A helical minibinder against a YciI family protein

A tyrosine, with its broad ring and polar tip, stood out from a helix of the target, a YciI family protein from Pseudomonadota. Around it lay hydrophobic side chains bordered by lysines and acidic residues. Every structure and binding effect described here was predicted by computer, and none was measured.

Target sequence: MFVVNLSYKKPISEIEKQIEAHRAFLDIYYKGGYFLASGAKNPRNGSIILVNSKIKRDTLEKILLEDPFSIEGIADYEIIEFVPSKYAAILADSI

Starting binder, 87 residues: DLEEFLAAFVDELKDMRPDDPETFIAIQRRLIRYLAVDKKAAPRGMSPRELSLLQEVVRLFVELEDESEDRQARKRKRRKRRRRRRG

Structure prediction before any mutation:
């Protein structure tokens, strides 16, 4: 599984210009069954994307380069890979 | 119409070759742009058929990219860096 940690580098006015395209990007992979959850951090200096293990790391890296927030330099991306040793039963088919 | 767009996109992806990284980028951008506009126009969400087509589009897209990465790993001695290093 992956945790993608976005850290914002630009003010909210730049984020707002790209937010709809960014949402469409997330929806592609969320509805495709690869992204499990995403949301703003608290404090809201970035966001998190939770990604299942059904996609290769190299493919995830390439996909993230085409996020409108990546193209416009709005965020830095950190990909943290981990293998869940424990998980809630409801997640068994998603990880 | 979102259903017609997605169905046509499935057909397009089935005919594609995984060895053109510029085509891969263009497809991803085209899909993002259309969904951003169409999602605004259809606030009630997707029908079951629209969702099924989107899932197929994404699966074909990811499989094309995974296949490209596997081919690059096997064919590294011929040209290992030109298409794969679009990051």
């Amino acid at each position: 599984m992956f945790v993608v940690n976005l850290s914002y580098k630009k003010p909210i006015s730049e984020i707002e210009k790209q937010i709809e395209a960014h949402r469409a990007f997330l929806d592609i992979y969320y509805k495709g069954g690869y992204f499990l959850a995403s949301g703003a951090k608290n404090p809201r200096n970035g966001s998190i994307i939770l990604v299942n293990s059904k996609i290769k790391r190299d493919t995830l890296e390439k996909i993230l380069l085409e996020d409108p927030f990546s193209i416009e330099g709005i965020a830095d991306y950190e990909i943290i890979e981990f293998v869940p040793s424990k998980y809630a039963a409801i997640l068994a088919d998603s990880i | 119409d979102l259903e017609e767009f997605l169905a046509a996109f499935v057909d397009e992806l089935k005919d594609m070759r995984p060895d053109d990284p510029e085509t891969f980028i263009a497809i991803q951008r085209r899909l993002i742009r259309y969904l951003a506009v169409d999602k605004k126009a259809a606030p009630r969400g997707m029908s079951p058929r629209e969702l099924s087509l989107l899932q197929e589009v994404v699966r074909l897209f990811v499989e094309l990219e995974d296949e490209s990465e596997d081919r690059q790993a096997r064919k590294r001695k011929r040209r290992k860096r030109r298409r794969r290093r679009r990051g």

The binder's second and third helices met this tyrosine, Tyr29, and its surroundings. Each step made substitutions in the template, the best binder so far, and was judged against it.

The first step, p.Arg29Leu, reduced predicted binding. The binder's Arg29 had formed a salt bridge with target Glu66, which leucine could not do, and the variant had no reliable placement on the target. The lost charge pairing may have mattered in this template.

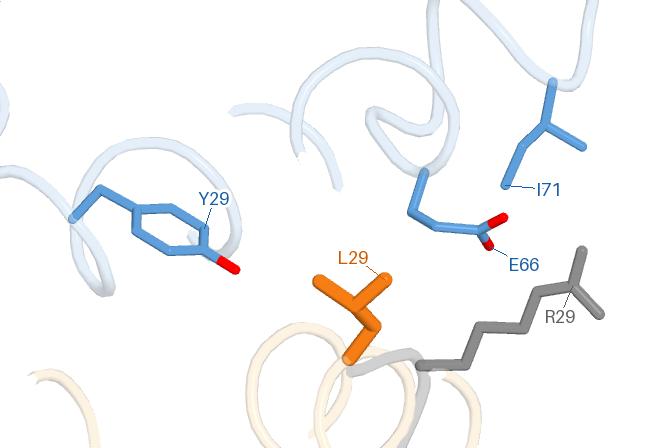
The site of p.Arg29Leu, overlaid on the template's pose, with the old side chain gray, the new one orange and target Tyr29, Glu66 and Ile71 blue. Only one of the repeated predictions is pictured each time, with dashes for its possible hydrogen bonds; the text counts only contacts that most of the models share.

With p.Val62Ala, predicted binding was reduced. The valine had rested against target Tyr34 and Ile55, and with alanine the complex became uncertain. A lone methyl group was probably too short to reach that hydrophobic patch.

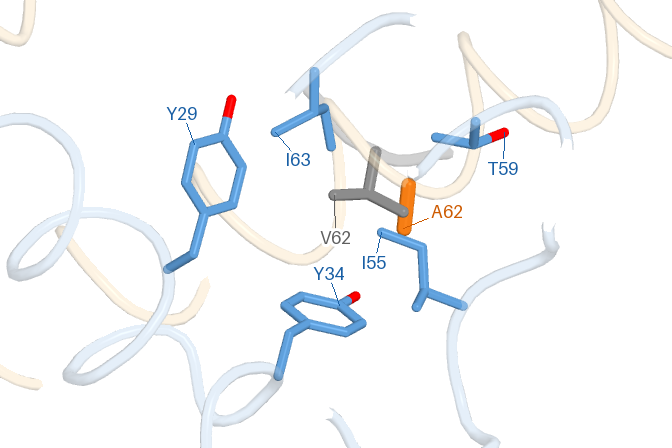
p.Val62Ala overlaid on the template's pose, near target Tyr29, Tyr34 and Ile55.

The pair p.Leu54Trp + p.Asp70Tyr reduced predicted binding. Binder Leu54 had lain against target Lys31, and binder Asp70 had formed a salt bridge with target Lys56. No dependable pose emerged, so crowding by tryptophan could not be separated from loss of the charge.

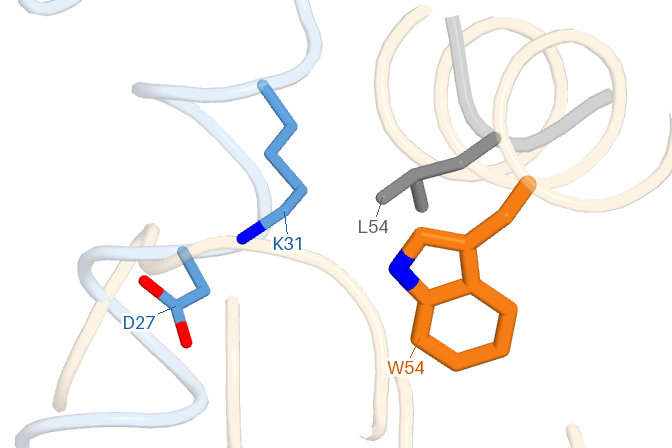
p.Leu54Trp overlaid on the template's pose, with target Asp27 and Lys31.

Next came p.Leu51Asp, which improved predicted binding. Leucine had only leaned on target Lys31, whereas aspartate kept that contact and added a salt bridge. A lysine offers both a hydrocarbon stem and a charged tip, and the gain plausibly came from using both. Binder Gln55 also settled against Lys31 as binder Met46 left it. This variant became the template.

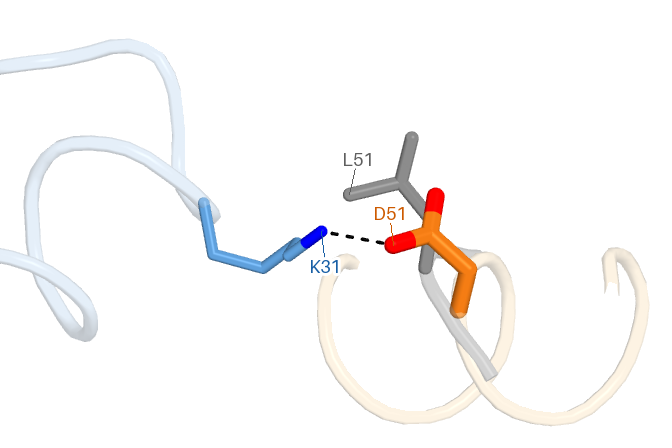
p.Leu51Asp beside target Lys31.

After p.Phe24Thr + p.Asp51Trp, predicted binding was greatly reduced. Binder Phe24 had covered target Lys62 and Ile63, a reach that threonine lacks, while tryptophan removed the new salt bridge to target Lys31. Either change could have explained why the binder no longer docked convincingly.

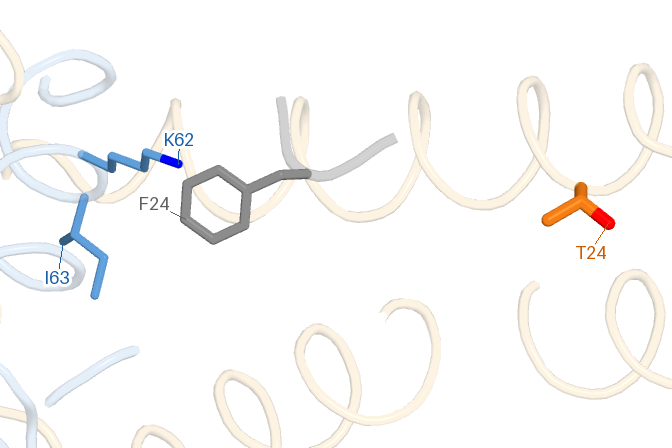
p.Phe24Thr overlaid on the template's pose, with target Lys62 and Ile63.

The substitution p.Lys39Arg left predicted binding essentially unchanged. In this template the lysine had no lasting partner, while arginine formed a salt bridge with target Asp27. Water competes for exposed charges, which may be why the bridge earned nothing. The template was kept.

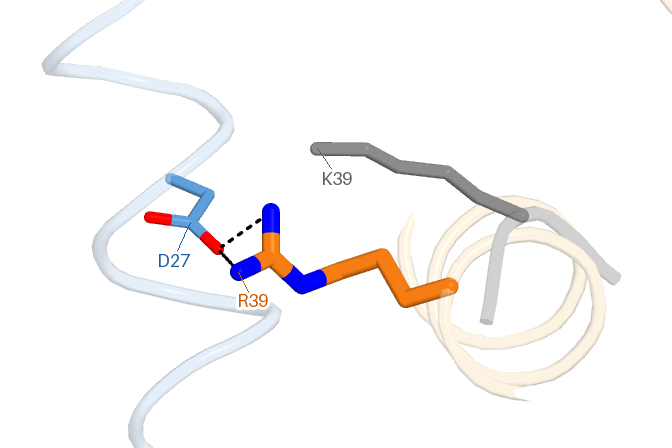
p.Lys39Arg with target Asp27.

Together, p.Gln28Met + p.Asp70Tyr greatly improved predicted binding. Binder Gln28 had hydrogen-bonded to target Tyr29 and touched Glu66. Methionine gave up that bond and lay across target Ile28, Tyr29 and Glu66, while binder Tyr70 dropped the salt bridge to target Lys56 and found no stable partner. Nearby, binder Ile25 reached target Leu65 and Ile71, although binder Arg29 lost its bridge to target Glu66. A flexible nonpolar chain in a largely hydrophobic spot was an attractive explanation, but neither substitution was tested alone. Both entered the template.

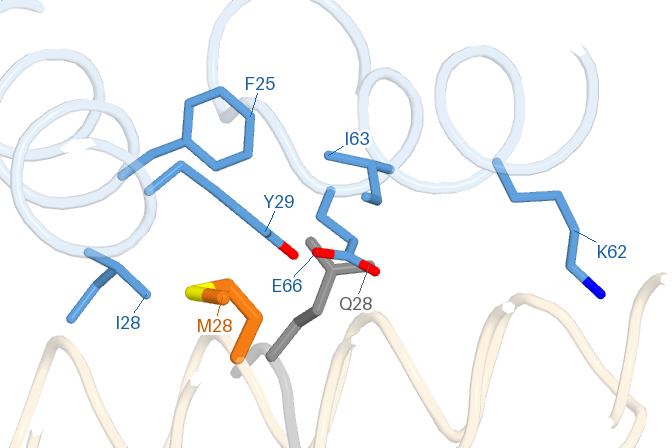
p.Gln28Met among target Phe25, Ile28, Tyr29 and Glu66.

For p.Asp66Ser + p.Arg76Met, predicted binding was about unchanged. Binder Asp66 had hydrogen-bonded to target Thr59, which serine only grazed, and binder position 76 stayed free of the target with either residue. That hydrogen bond appeared dispensable, but neither substitution was retained.

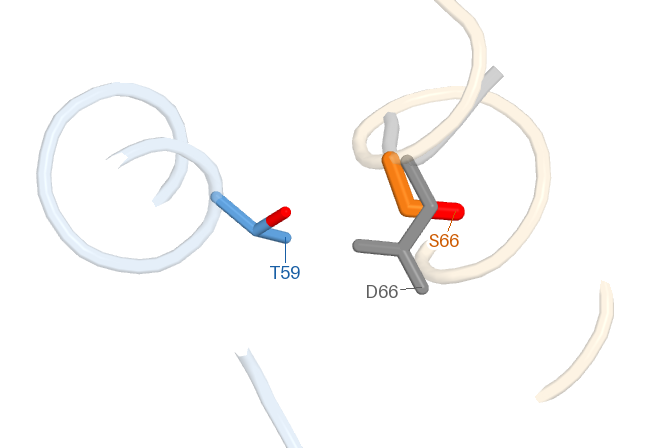
p.Asp66Ser next to target Thr59.

The combination p.Phe61Tyr + p.Glu69Leu reduced predicted binding. Binder Phe61 had sat against target Tyr29 and Glu66, and tyrosine kept the ring contact while hydrogen-bonding to Glu66. Leucine removed a negative charge from beside target Asp58 and touched Asp58, Thr59 and Lys62. However, the binder shifted, and its Ile25 lost target Leu65, Glu66 and Ile71, which may have outweighed the local gains.

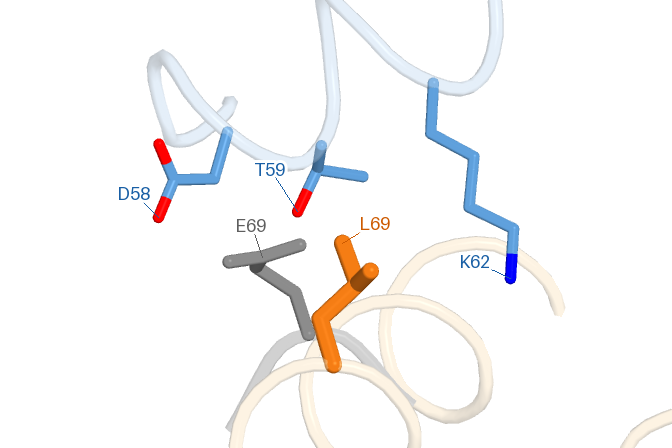
p.Glu69Leu with target Asp58, Thr59 and Lys62.

With p.Gln55Ala, predicted binding was greatly reduced. Glutamine had lain along target Lys31, whereas alanine only brushed Lys31 and Gly32. Binder Ile25 again lost target Leu65 and Ile71, and binder Ile32 lost target Ala24, despite new contacts elsewhere. In this template the longer side chain may have helped to seat the helices.

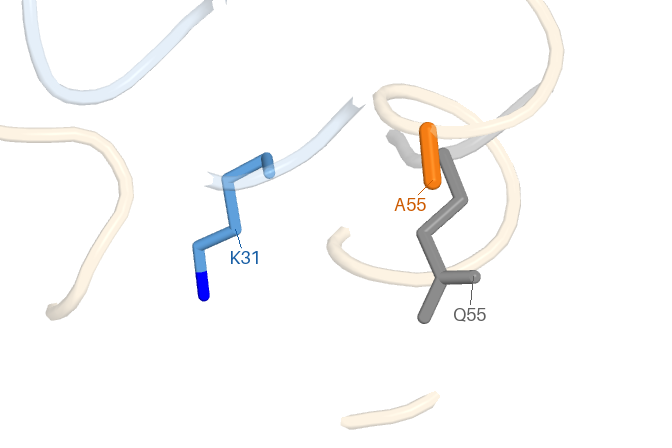
p.Gln55Ala beside target Lys31.

The step p.Asp20Glu + p.Arg59Gln left predicted binding much reduced. Binder position 20 had no persistent contact before or after. Binder Arg59 had hardly reached target Tyr34, while glutamine touched Tyr34 and Gly32 and hydrogen-bonded to the Gly32 backbone. These added contacts did not explain the loss.

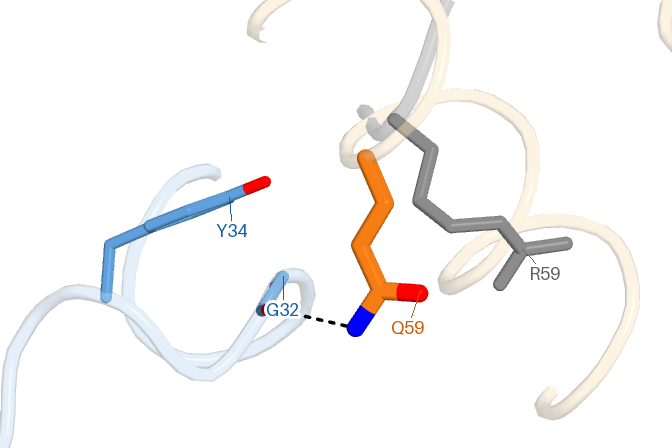
p.Arg59Gln with target Gly32 and Tyr34.

Under p.Val58Asn + p.Arg76His, predicted binding was sharply reduced. Binder Val58 had nestled against target Ile28, Gly32 and Tyr34, whereas binder Arg76 had no steady contact. The variant could not be placed with confidence. A polar amide in a snug nonpolar space was the likelier cause, though it was not isolated.

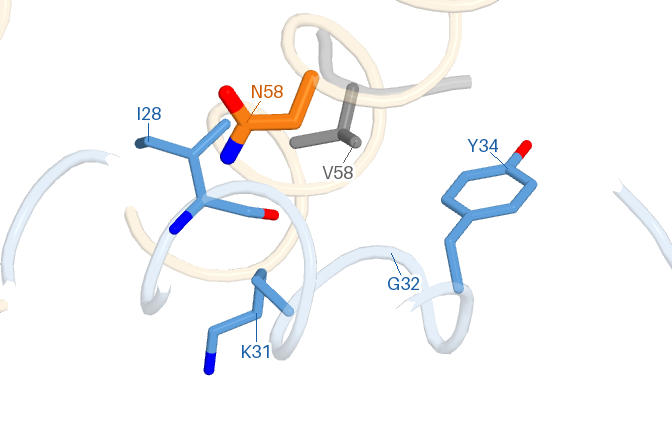
p.Val58Asn overlaid on the template's pose, with target Ile28, Lys31, Gly32 and Tyr34.

On its own, p.Phe61Tyr greatly reduced predicted binding. The ring stayed against target Tyr29 and the hydroxyl bonded to Glu66, but binder Ile25 once more lost target Leu65, Glu66 and Ile71. The tyrosine was thus enough to cause that loss, perhaps because making room for its hydroxyl disturbed the neighbouring helix.

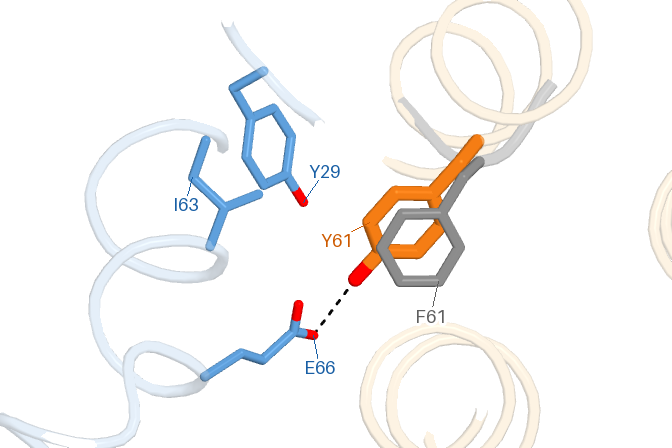
p.Phe61Tyr among target Tyr29, Ile63 and Glu66.

Then p.Val58Ala improved predicted binding. Of the valine's partners, target Ile28, Gly32 and Tyr34, alanine kept only Ile28. Yet binder Pro21 now reached target Leu65, binder Met28 reached target Phe25, and binder Ile32 reached target Ala21, although binder Ile25 left target Glu66. The smaller side chain probably let the helices settle more closely. Ala58 joined the template.

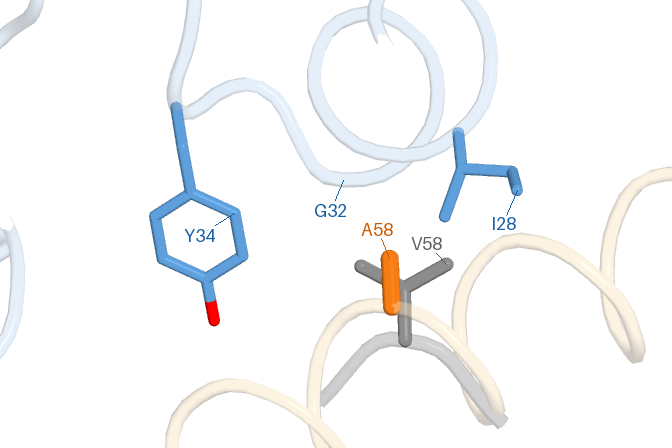
p.Val58Ala with target Ile28, Gly32 and Tyr34.

In this new template, p.Phe61Tyr reduced predicted binding. The hydrogen bond to target Glu66 formed, but the ring left target Tyr29. Binder Pro21 and Ile25 lost target Leu65 and Ile71 respectively, and binder Asp66 lost its salt bridge to target Lys56. Again the hydroxyl seemed to cost more in fit than it supplied.

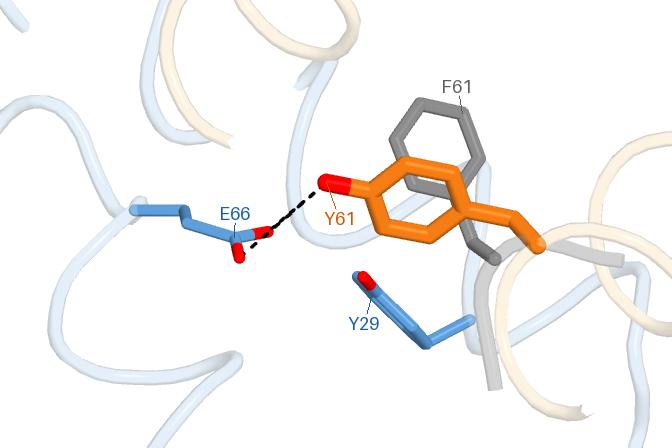
p.Phe61Tyr with target Tyr29 and Glu66.

Repeating p.Gln55Ala left predicted binding roughly unchanged. This time alanine held the contact that glutamine had made with target Lys31, and binder Arg59 gained target Tyr34. With Ala58 one turn away, the helix may have sat near enough for a short side chain to serve. The template kept Gln55.

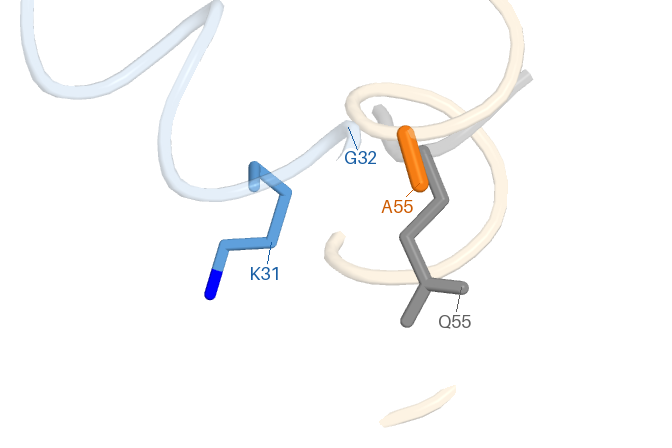
p.Gln55Ala beside target Lys31 and Gly32.

With p.Glu65Arg, predicted binding was strongly reduced. Binder Glu65 had touched target Lys62 and Ile63 while lying near the like charge of target Glu66. Arginine turned that repulsion into a salt bridge but traded Ile63 for Thr59, and the binder's Pro21, Phe61 and Asp66 each lost packing. A long positive side chain beside target Lys62 may have unsettled the fit.

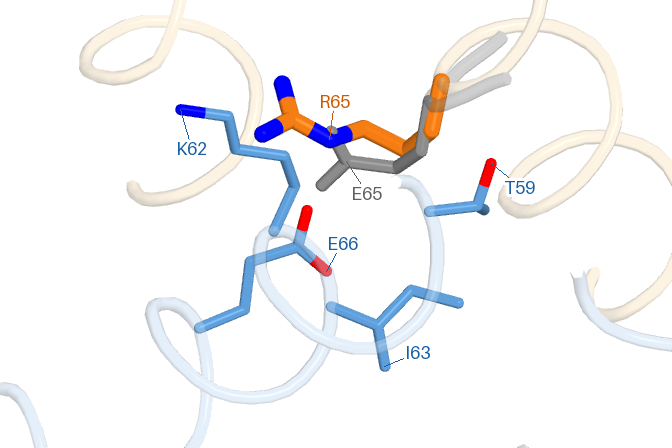
p.Glu65Arg among target Thr59, Lys62, Ile63 and Glu66.

Revisiting p.Lys39Arg reduced predicted binding. The lysine had again been unpaired, and arginine now bridged to target Glu20, while binder Phe61 lost target Glu66 and binder Asp66 lost target Lys56. As before, an outlying salt bridge brought no benefit, and here it came with losses elsewhere.

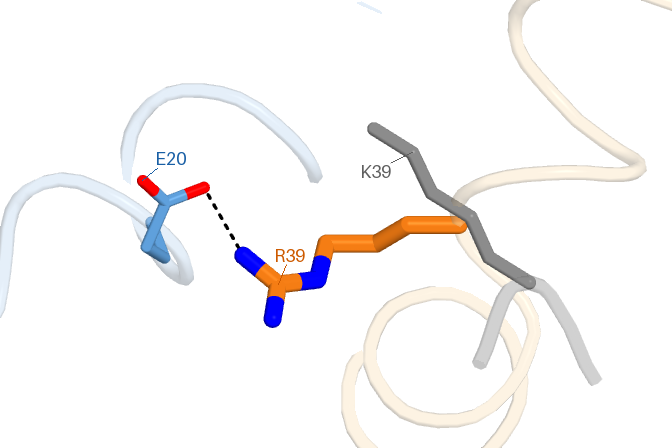
p.Lys39Arg with target Glu20.

The best design therefore carried p.Gln28Met + p.Leu51Asp + p.Val58Ala + p.Asp70Tyr. Its predicted binding was greatly improved over the start, and its interface was modelled with confidence.

Final binder: DLEEFLAAFVDELKDMRPDDPETFIAIMRRLIRYLAVDKKAAPRGMSPREDSLLQEVARLFVELEDESEYRQARKRKRRKRRRRRRG

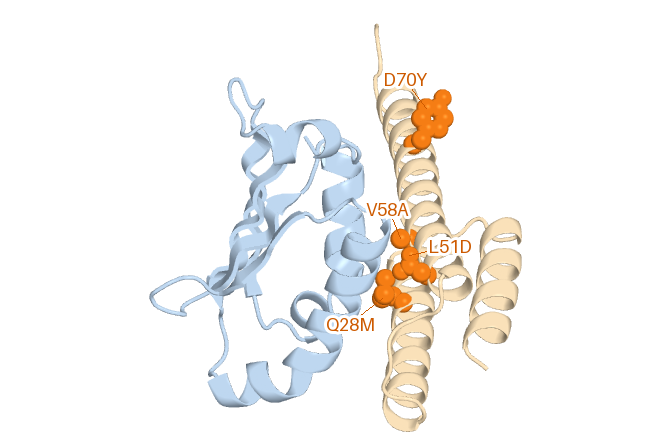
The whole final complex, with the target pale blue, the binder pale orange and the side chains that differ from the start as orange spheres.

Overall, the predictions favored a close nonpolar fit over target Phe25, Ile28 and Tyr29. On the binder, this meant methionine at 28 (introduced together with Tyr70), isoleucine at 32, a small alanine at 58 and phenylalanine at 61. Binder Val62 covered target Tyr34 and Ile55, while binder Pro21 and Ile25 held target Leu65 and Ile71, contacts that often vanished in poorer variants. Target Lys31 was best served by an aspartate at binder position 51, with Leu54 and Gln55 alongside.

The predictions disfavored tyrosine at binder position 61, alanine at 62, arginine at 65 and, less certainly, a polar residue at 58. Shortening Gln55 was tolerated only once Ala58 was present. Added hydrogen bonds and salt bridges were best avoided wherever they came at the expense of the surrounding packing.